# Fitting a helical minibinder to a streptococcal thioesterase

The site on this PaaI family thioesterase from Streptococcus posed a problem of mixed chemistry. Its nonpolar side chains lay among charged ones, mostly acidic, so a binder had to cover greasy surface without stranding charges away from water. The structures were modeled, and every effect on binding was predicted from them rather than measured.

Target sequence: MKDLKLTQIVAFDNAIIEEVGEGHVLVSTVVGQQSLNIYGHAHGGYLFTLCDEVSGLTAMTVGCDTVTIQSNINYLKAAKVGQKLWIQSNMLHNGRTTKVIEVTIKNEGANLLVKGTFTMFVTGLRDSKEDEV

Starting binder, 63 residues: MYNRSLMILQVELEYIVRKLVKKGASEEEARRVLRKVVRRDPDVDPEDGEEVVDRLIDKFFHN

Backbone model:
């Protein structure tokens, strides 16, 4: 095999933070051509990456750096190129060492496309800079 | 517009300003602290970071 073409997953290339609050984030983005699977729909890995990244941002809203240690995701309806997606998080559990975050993706019609639950493990505190406050 | 580094900075700045407000910081003190964080970030255009600071100050002190 001379060259192997792999699907590239590009997330947040055009994302906008719509809302930020304690334990929740809302991000919008438009599905691009580079995010498609072989059927011309948004790739499952792309949708997962959106949810995983928003989960990380959500942990930051409560002052934590984290890594994902477990997730569950359901792909309920296809997303197509050019569609605007809203990725919404809600922190379900704010433990000292673990955070549990629910993330949904909806389209412009408020149809649920994806629902995931992410368990984040705390690797550090962003409040660590004593010289900031 | 999209900038992953700017999105991360925006969330960080919001966390910081929420803490400052809870501690009773003035608008001037909050702005100073947020600008310091922006200026230390190597991956964000300072002009974009200043715009985020202005929006957060308006959100937490002018509403």
């Amino acid at each position: 095999m001379k060259d192997l073409k792999l699907t590239q997953i590009v997330a947040f290339d055009n994302a906008i933070i719509e809302e930020v609050g304690e334990g929740h984030v809302l991000v919008s983005t438009v599905v691009g051509q580079q995010s498609l699977n072989i059927y011309g729909h948004a790739h499952g890995g792309y949708l997962f990456t959106l949810c995983d990244e928003v989960s990380g941002l959500t942990a930051m809203t409560v002052g934590c750096d984290t890594v994902t240690i477990q997730s569950n995701i359901n792909y309920l309806k296809a997303a197509k190129v050019g569609q605007k997606l809203w990725i919404q998080s809600n922190m379900l559990h704010n433990g000292r060492t673990t955070k549990v975050i629910e993330v949904t993706i909806k389209n412009e019609g408020a149809n649920l496309l994806v629902k995931g639950t992410f368990t984040m493990f705390v690797t550090g505190l962003r409040d660590s800079k004593e010289d900031e406050v | 517009m999209y900038n992953r580094s700017l999105m991360i900075l925006q969330v960080e700045l919001e966390y910081i300003v929420r803490k400052l407000v809870k501690k009773g910081a003035s608008e001037e003190e909050a702005r100073r602290v947020l600008r310091k964080v922006v200026r230390r970030d190597p991956d964000v255009d300072p002009e974009d970071g200043e715009e985020v600071v202005d929006r957060l100050i308006d959100k937490f002190f002018h509403n």

The binder worked mainly through helix 1. Its Met7, Ile8 and Val11 covered nonpolar target residues including Phe12, Ile17, Leu57 and Met60, while its Arg4, Glu12 and Lys19 formed salt bridges with target Glu53, Arg126 and Asp127, respectively. Each mutant carried one edit to the template, meaning the best binder so far.

## 1. Binder position 55

Glutamate in place of Arg55 left predicted affinity about the same. Neither side chain kept hold of the target from this spot on helix 3, which probably explained why reversing the charge mattered so little.

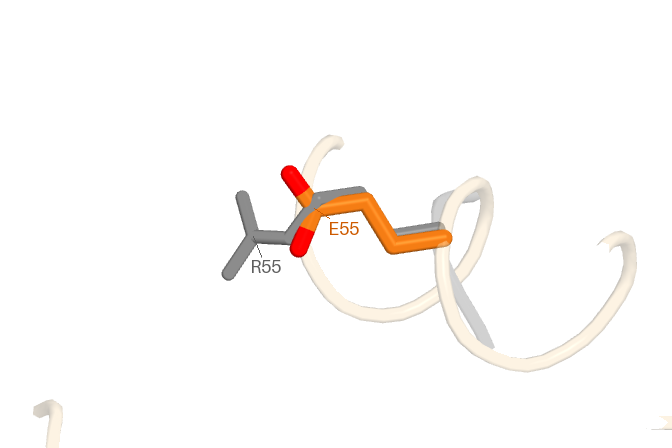
Glutamate (orange) in place of Arg55 (gray), with no target residue (blue in other close-ups) near enough to draw. Throughout, dashed lines are the polar contacts of just the one model drawn; the text goes by what most predictions agree on, which may be fewer bonds.

## 2. Binder position 23

With tryptophan in place of Lys23, predicted affinity fell. The lysine, on helix 1, had no stable target partner, and the mutant could not be placed reliably, so the cause remained unclear.

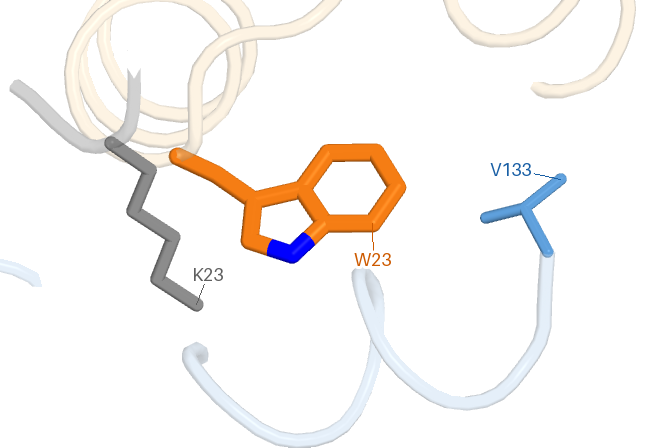
Tryptophan in place of Lys23, with target Val133.

## 3. Binder position 16

Valine in place of Ile16 made little difference to predicted affinity. Neither residue engaged the target from helix 1. Elsewhere, binder Tyr2 left target Phe12 and binder Lys59 lost its hydrogen bond to the backbone of target Val20, at no evident cost.

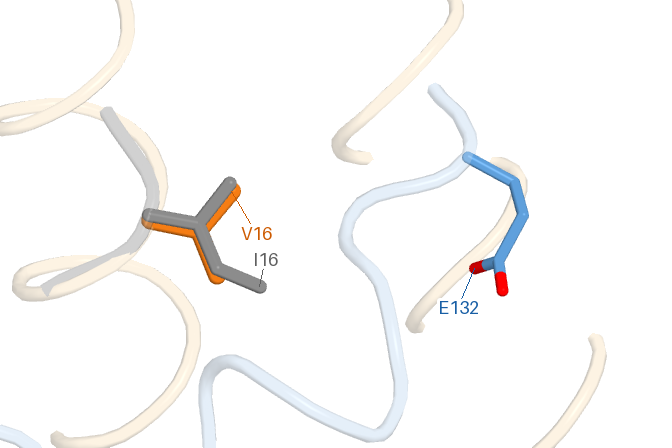
Valine in place of Ile16, with target Glu132.

## 4. Binder position 40

Serine in place of Arg40 kept predicted affinity level. This helix 2 position had no lasting target contact before or after, so the long, charged side chain appeared dispensable.

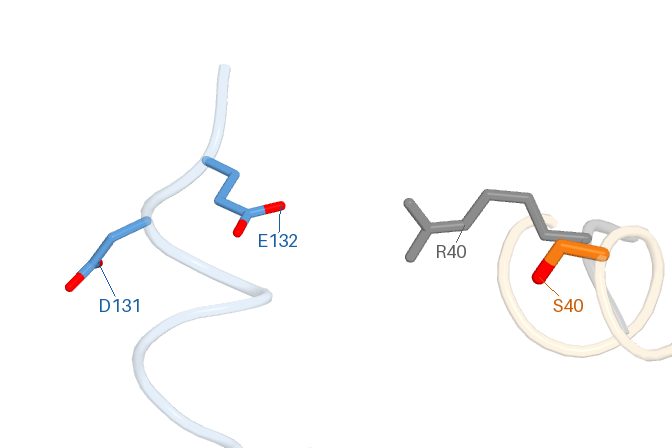
Serine in place of Arg40, with target Asp131 and Glu132.

## 5. Binder position 36

With glutamine in place of Lys36, predicted affinity held steady. The edit removed a charge from helix 2, but the lysine had no salt bridge with the target to lose, and glutamine found no partner.

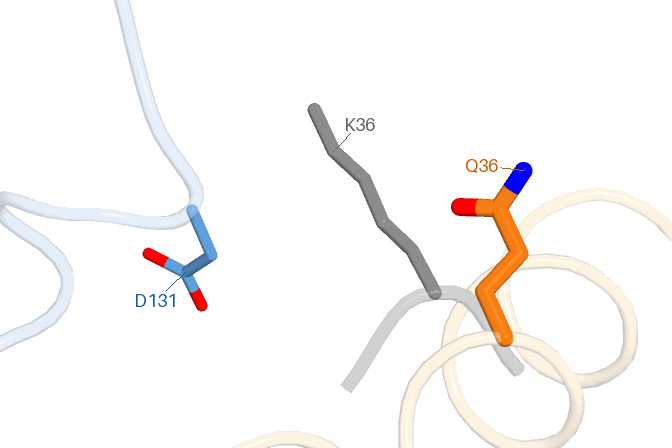
Glutamine in place of Lys36, with target Asp131.

## 6. Binder position 40

Lysine in place of Arg40 left predicted affinity essentially unchanged. Like arginine and serine, lysine made no persistent target contact, suggesting that charge here mattered little.

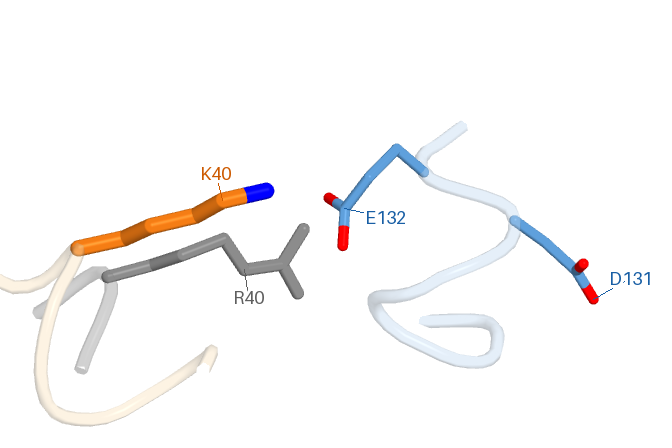
Lysine in place of Arg40, with target Asp131 and Glu132.

## 7. Binder position 4

Lysine in place of Arg4 roughly matched the template in predicted affinity. Both residues formed a salt bridge from helix 1 to target Glu53, so either positive group apparently served.

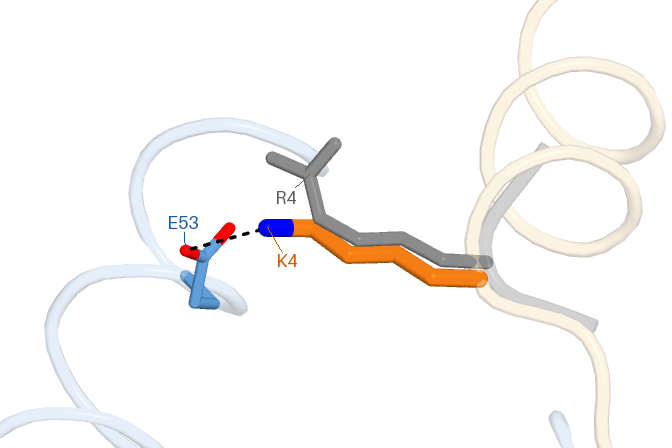
Lysine in place of Arg4, with target Glu53.

## 8. Binder position 33

Asparagine in place of Val33 had no clear effect on predicted affinity. Valine had made no steady target contact from helix 2, and the polar amide only grazed target Glu132 and Val133, probably too lightly to matter.

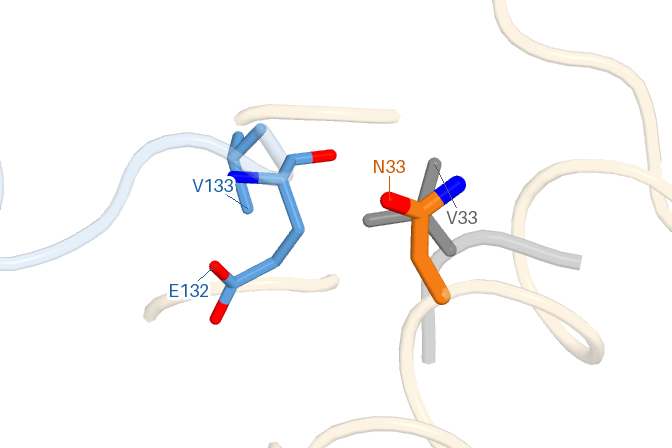
Asparagine in place of Val33, with target Glu132 and Val133.

## 9. Binder position 20

With isoleucine in place of Leu20, predicted affinity hardly moved. The leucine on helix 1 had rested against target Val133, whereas its differently branched isomer did not, implying that this contact was worth little.

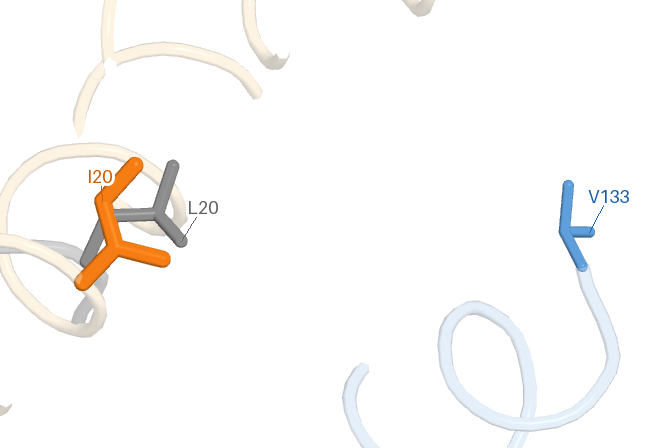
Isoleucine in place of Leu20, with target Val133.

## 10. Binder position 7

Valine in place of Met7 left predicted affinity much as it was. Methionine had reached from helix 1 to target Phe12, Ala15, Ile17 and Val27, and the shorter valine kept all but Val27 while adding Leu57. The binder shifted, and its Lys23 gained a salt bridge with target Glu130 as its Tyr2 and Val11 lost some packing. These changes may have balanced out. The starting design remained the template.

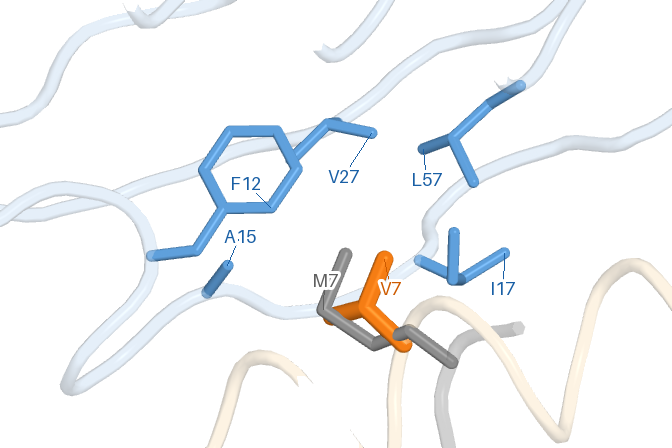
Valine in place of Met7, with target Phe12, Ala15, Ile17, Val27 and Leu57.

## 11. Binder position 17

With threonine in place of Val17, predicted affinity rose sharply. Neither residue held a target contact, but neighbors on helix 1 gained some. Binder Val11 reached target Val20, and binder Arg18 lay against target Glu22 and hydrogen-bonded to the backbone of target Thr61. Binder Tyr2 lost its packing against target Phe12 and Asp13.

Exchanging a methyl group for a hydroxyl may have altered how the helix settled, though the contacts did not show how. This mutant became the template.

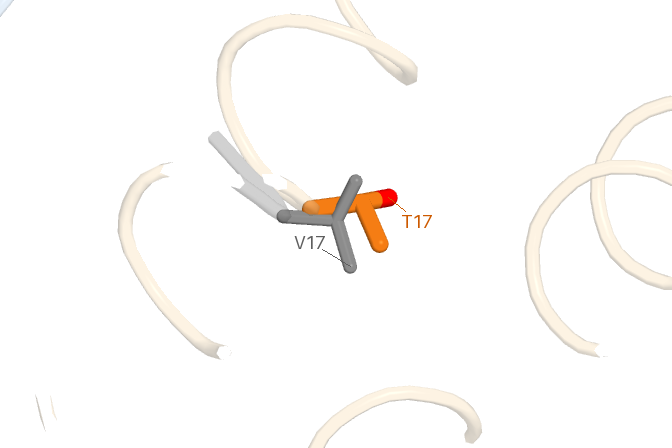
Threonine in place of Val17, with no target residue near enough to draw.

## 12. Binder position 12

Tryptophan in place of Glu12 made predicted affinity fall. The ring leaned on target Arg126 from helix 1 but could not reproduce glutamate's salt bridge, suggesting that this arginine was better met by an opposite charge. Binder Val11 and Arg18 also lost packing, and binder Asn3 lost a hydrogen bond to the backbone of target Ala15.

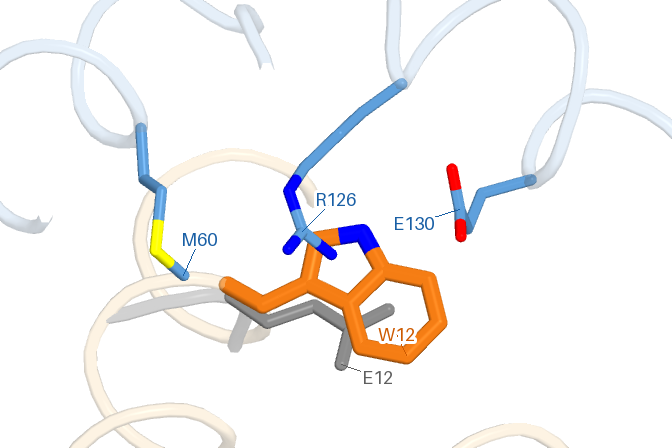
Tryptophan in place of Glu12, with target Met60, Arg126 and Glu130.

## 13. Binder position 22

With arginine in place of Lys22, predicted affinity fell. Arginine formed a salt bridge from helix 1 to target Glu22, where lysine had no steady partner, but binder Val11 came away from target Val20. An exposed ion pair competes with water and may not have repaid the lost packing.

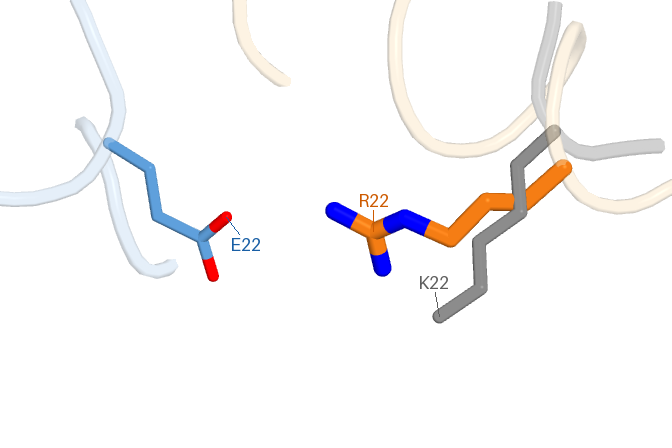
Arginine in place of binder Lys22, with target Glu22.

## 14. Binder position 1

Glycine in place of Met1 brought a rise in predicted affinity. Neither residue engaged the target from the binder's N-terminal loop. The only new contact was a distant salt bridge between binder Lys22 and target Glu22, which did not clearly explain the result. The edit joined Thr17 in the template.

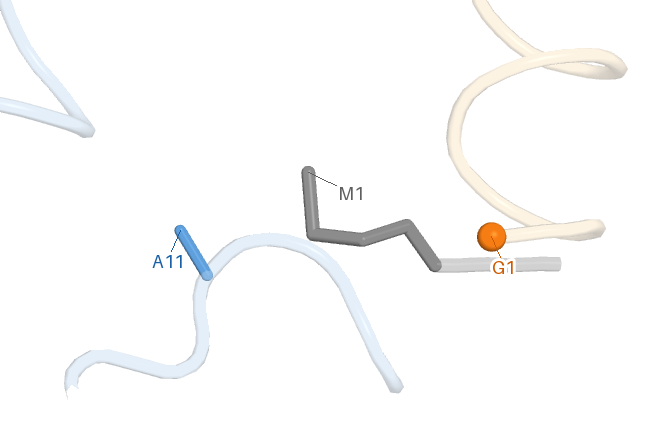
Glycine in place of Met1, with target Ala11.

## 15. Binder position 14

With lysine in place of Glu14, predicted affinity fell steeply. Glutamate had lain against target Val20, and the mutant gave no dependable bound arrangement to compare. Repulsion from binder Arg18, one turn along helix 1, was a possible but unconfirmed cause.

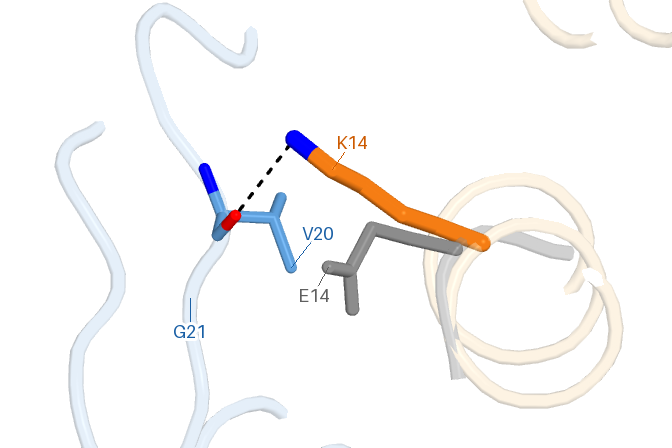
Lysine in place of Glu14, with target Val20 and Gly21.

## 16. Binder position 4

Asparagine in place of Arg4 caused a large fall in predicted affinity. The short, neutral amide touched target Phe12, but the salt bridge to target Glu53 was gone, as were the links from binder Asn3 to target Ala15 and from binder Lys22 to target Glu22. Since lysine had been tolerated in an earlier template, the position seemed to need a positive charge with enough reach.

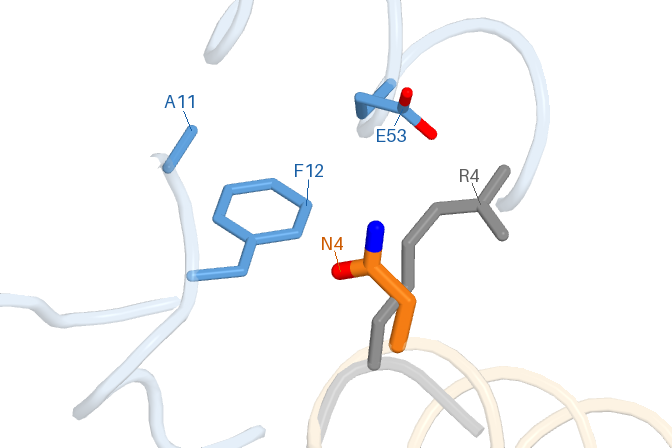
Asparagine in place of Arg4, with target Ala11, Phe12 and Glu53.

## 17. Binder position 18

With histidine in place of Arg18, predicted affinity fell far below the template's. Arginine had spanned from target Glu22 to the backbone of target Thr61, whereas histidine merely brushed Glu22. Binder Val11 and Tyr15 lost packing too. Shorter and mostly uncharged, histidine probably could not serve both partners.

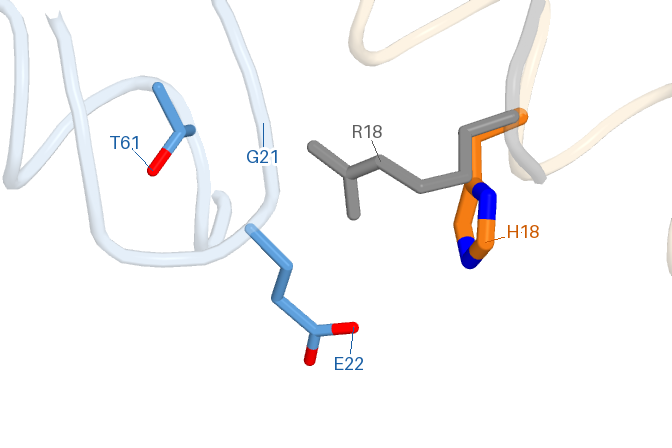
Histidine in place of Arg18, with target Gly21, Glu22 and Thr61.

## 18. Binder position 14

Tryptophan in place of Glu14 made predicted affinity rise. Where glutamate had touched only target Val20, the indole also covered Gly21, Glu22 and Thr61. Binder Arg18 traded its backbone hydrogen bond for a salt bridge with target Glu22, while binder Lys22 lost its bridge and binder Val11 left target Val20.

An acid was evidently not required here, and a broad, neutral ring seemed to suit this surface better than either charged side chain. The edit was kept.

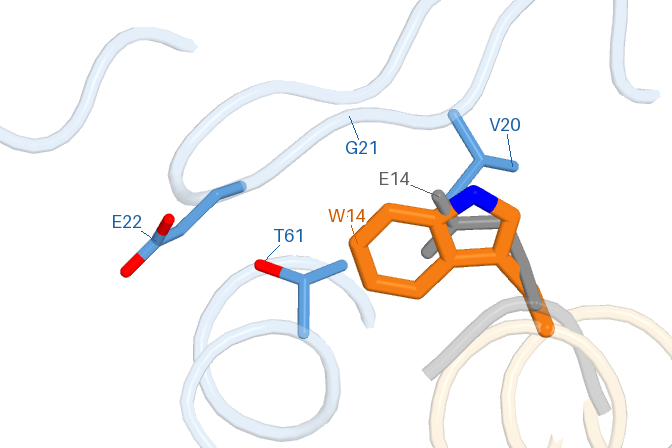
Tryptophan in place of Glu14, with target Val20, Gly21, Glu22 and Thr61.

## The resulting design

The best design combined glycine in place of Met1, tryptophan in place of Glu14 and threonine in place of Val17. Its predicted affinity was far above the starting binder's, and its interface was modeled with confidence.

Final sequence: GYNRSLMILQVELWYITRKLVKKGASEEEARRVLRKVVRRDPDVDPEDGEEVVDRLIDKFFHN

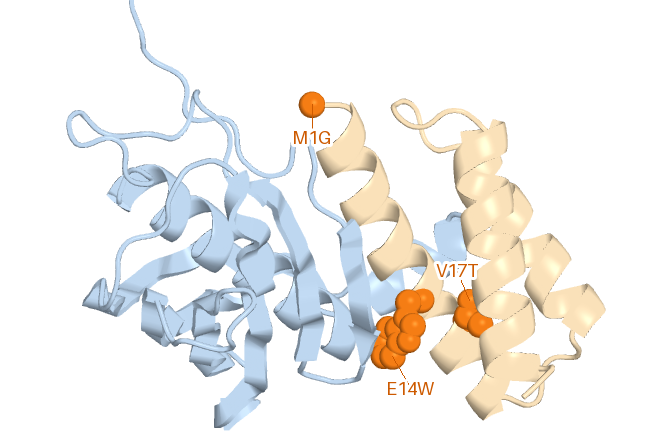
The final complex, with the target pale blue, the binder pale orange and the side chains that differ from the start as orange spheres.

## What the target wanted

The predictions favored a single helix carrying the interface, with nonpolar side chains at binder positions 7, 8 and 11 covering target Phe12, Ile17, Leu57 and Met60. Aromatic residues extended that face: binder Trp14 lay over target Val20 through Glu22, and binder Tyr15 lay over target Thr61 through Gly63 and hydrogen-bonded to Asp127. Near the helix's start, binder Asn3 hydrogen-bonded to the target backbone.

Around this face, the predictions favored matched charges: arginine or lysine at position 4 for target Glu53, glutamate at 12 for target Arg126, and arginine at 18 for target Glu22. Binder Lys19 paired with target Asp127 but was never varied. Binder Gly1 and Thr17 were preferred despite lacking steady contacts, while the edits on helices 2 and 3 changed little.

The predictions argued against shorter, neutral replacements at 4 and 18, tryptophan at 12 or 23, lysine at 14, and arginine at 22, where even a new salt bridge came with lower predicted affinity.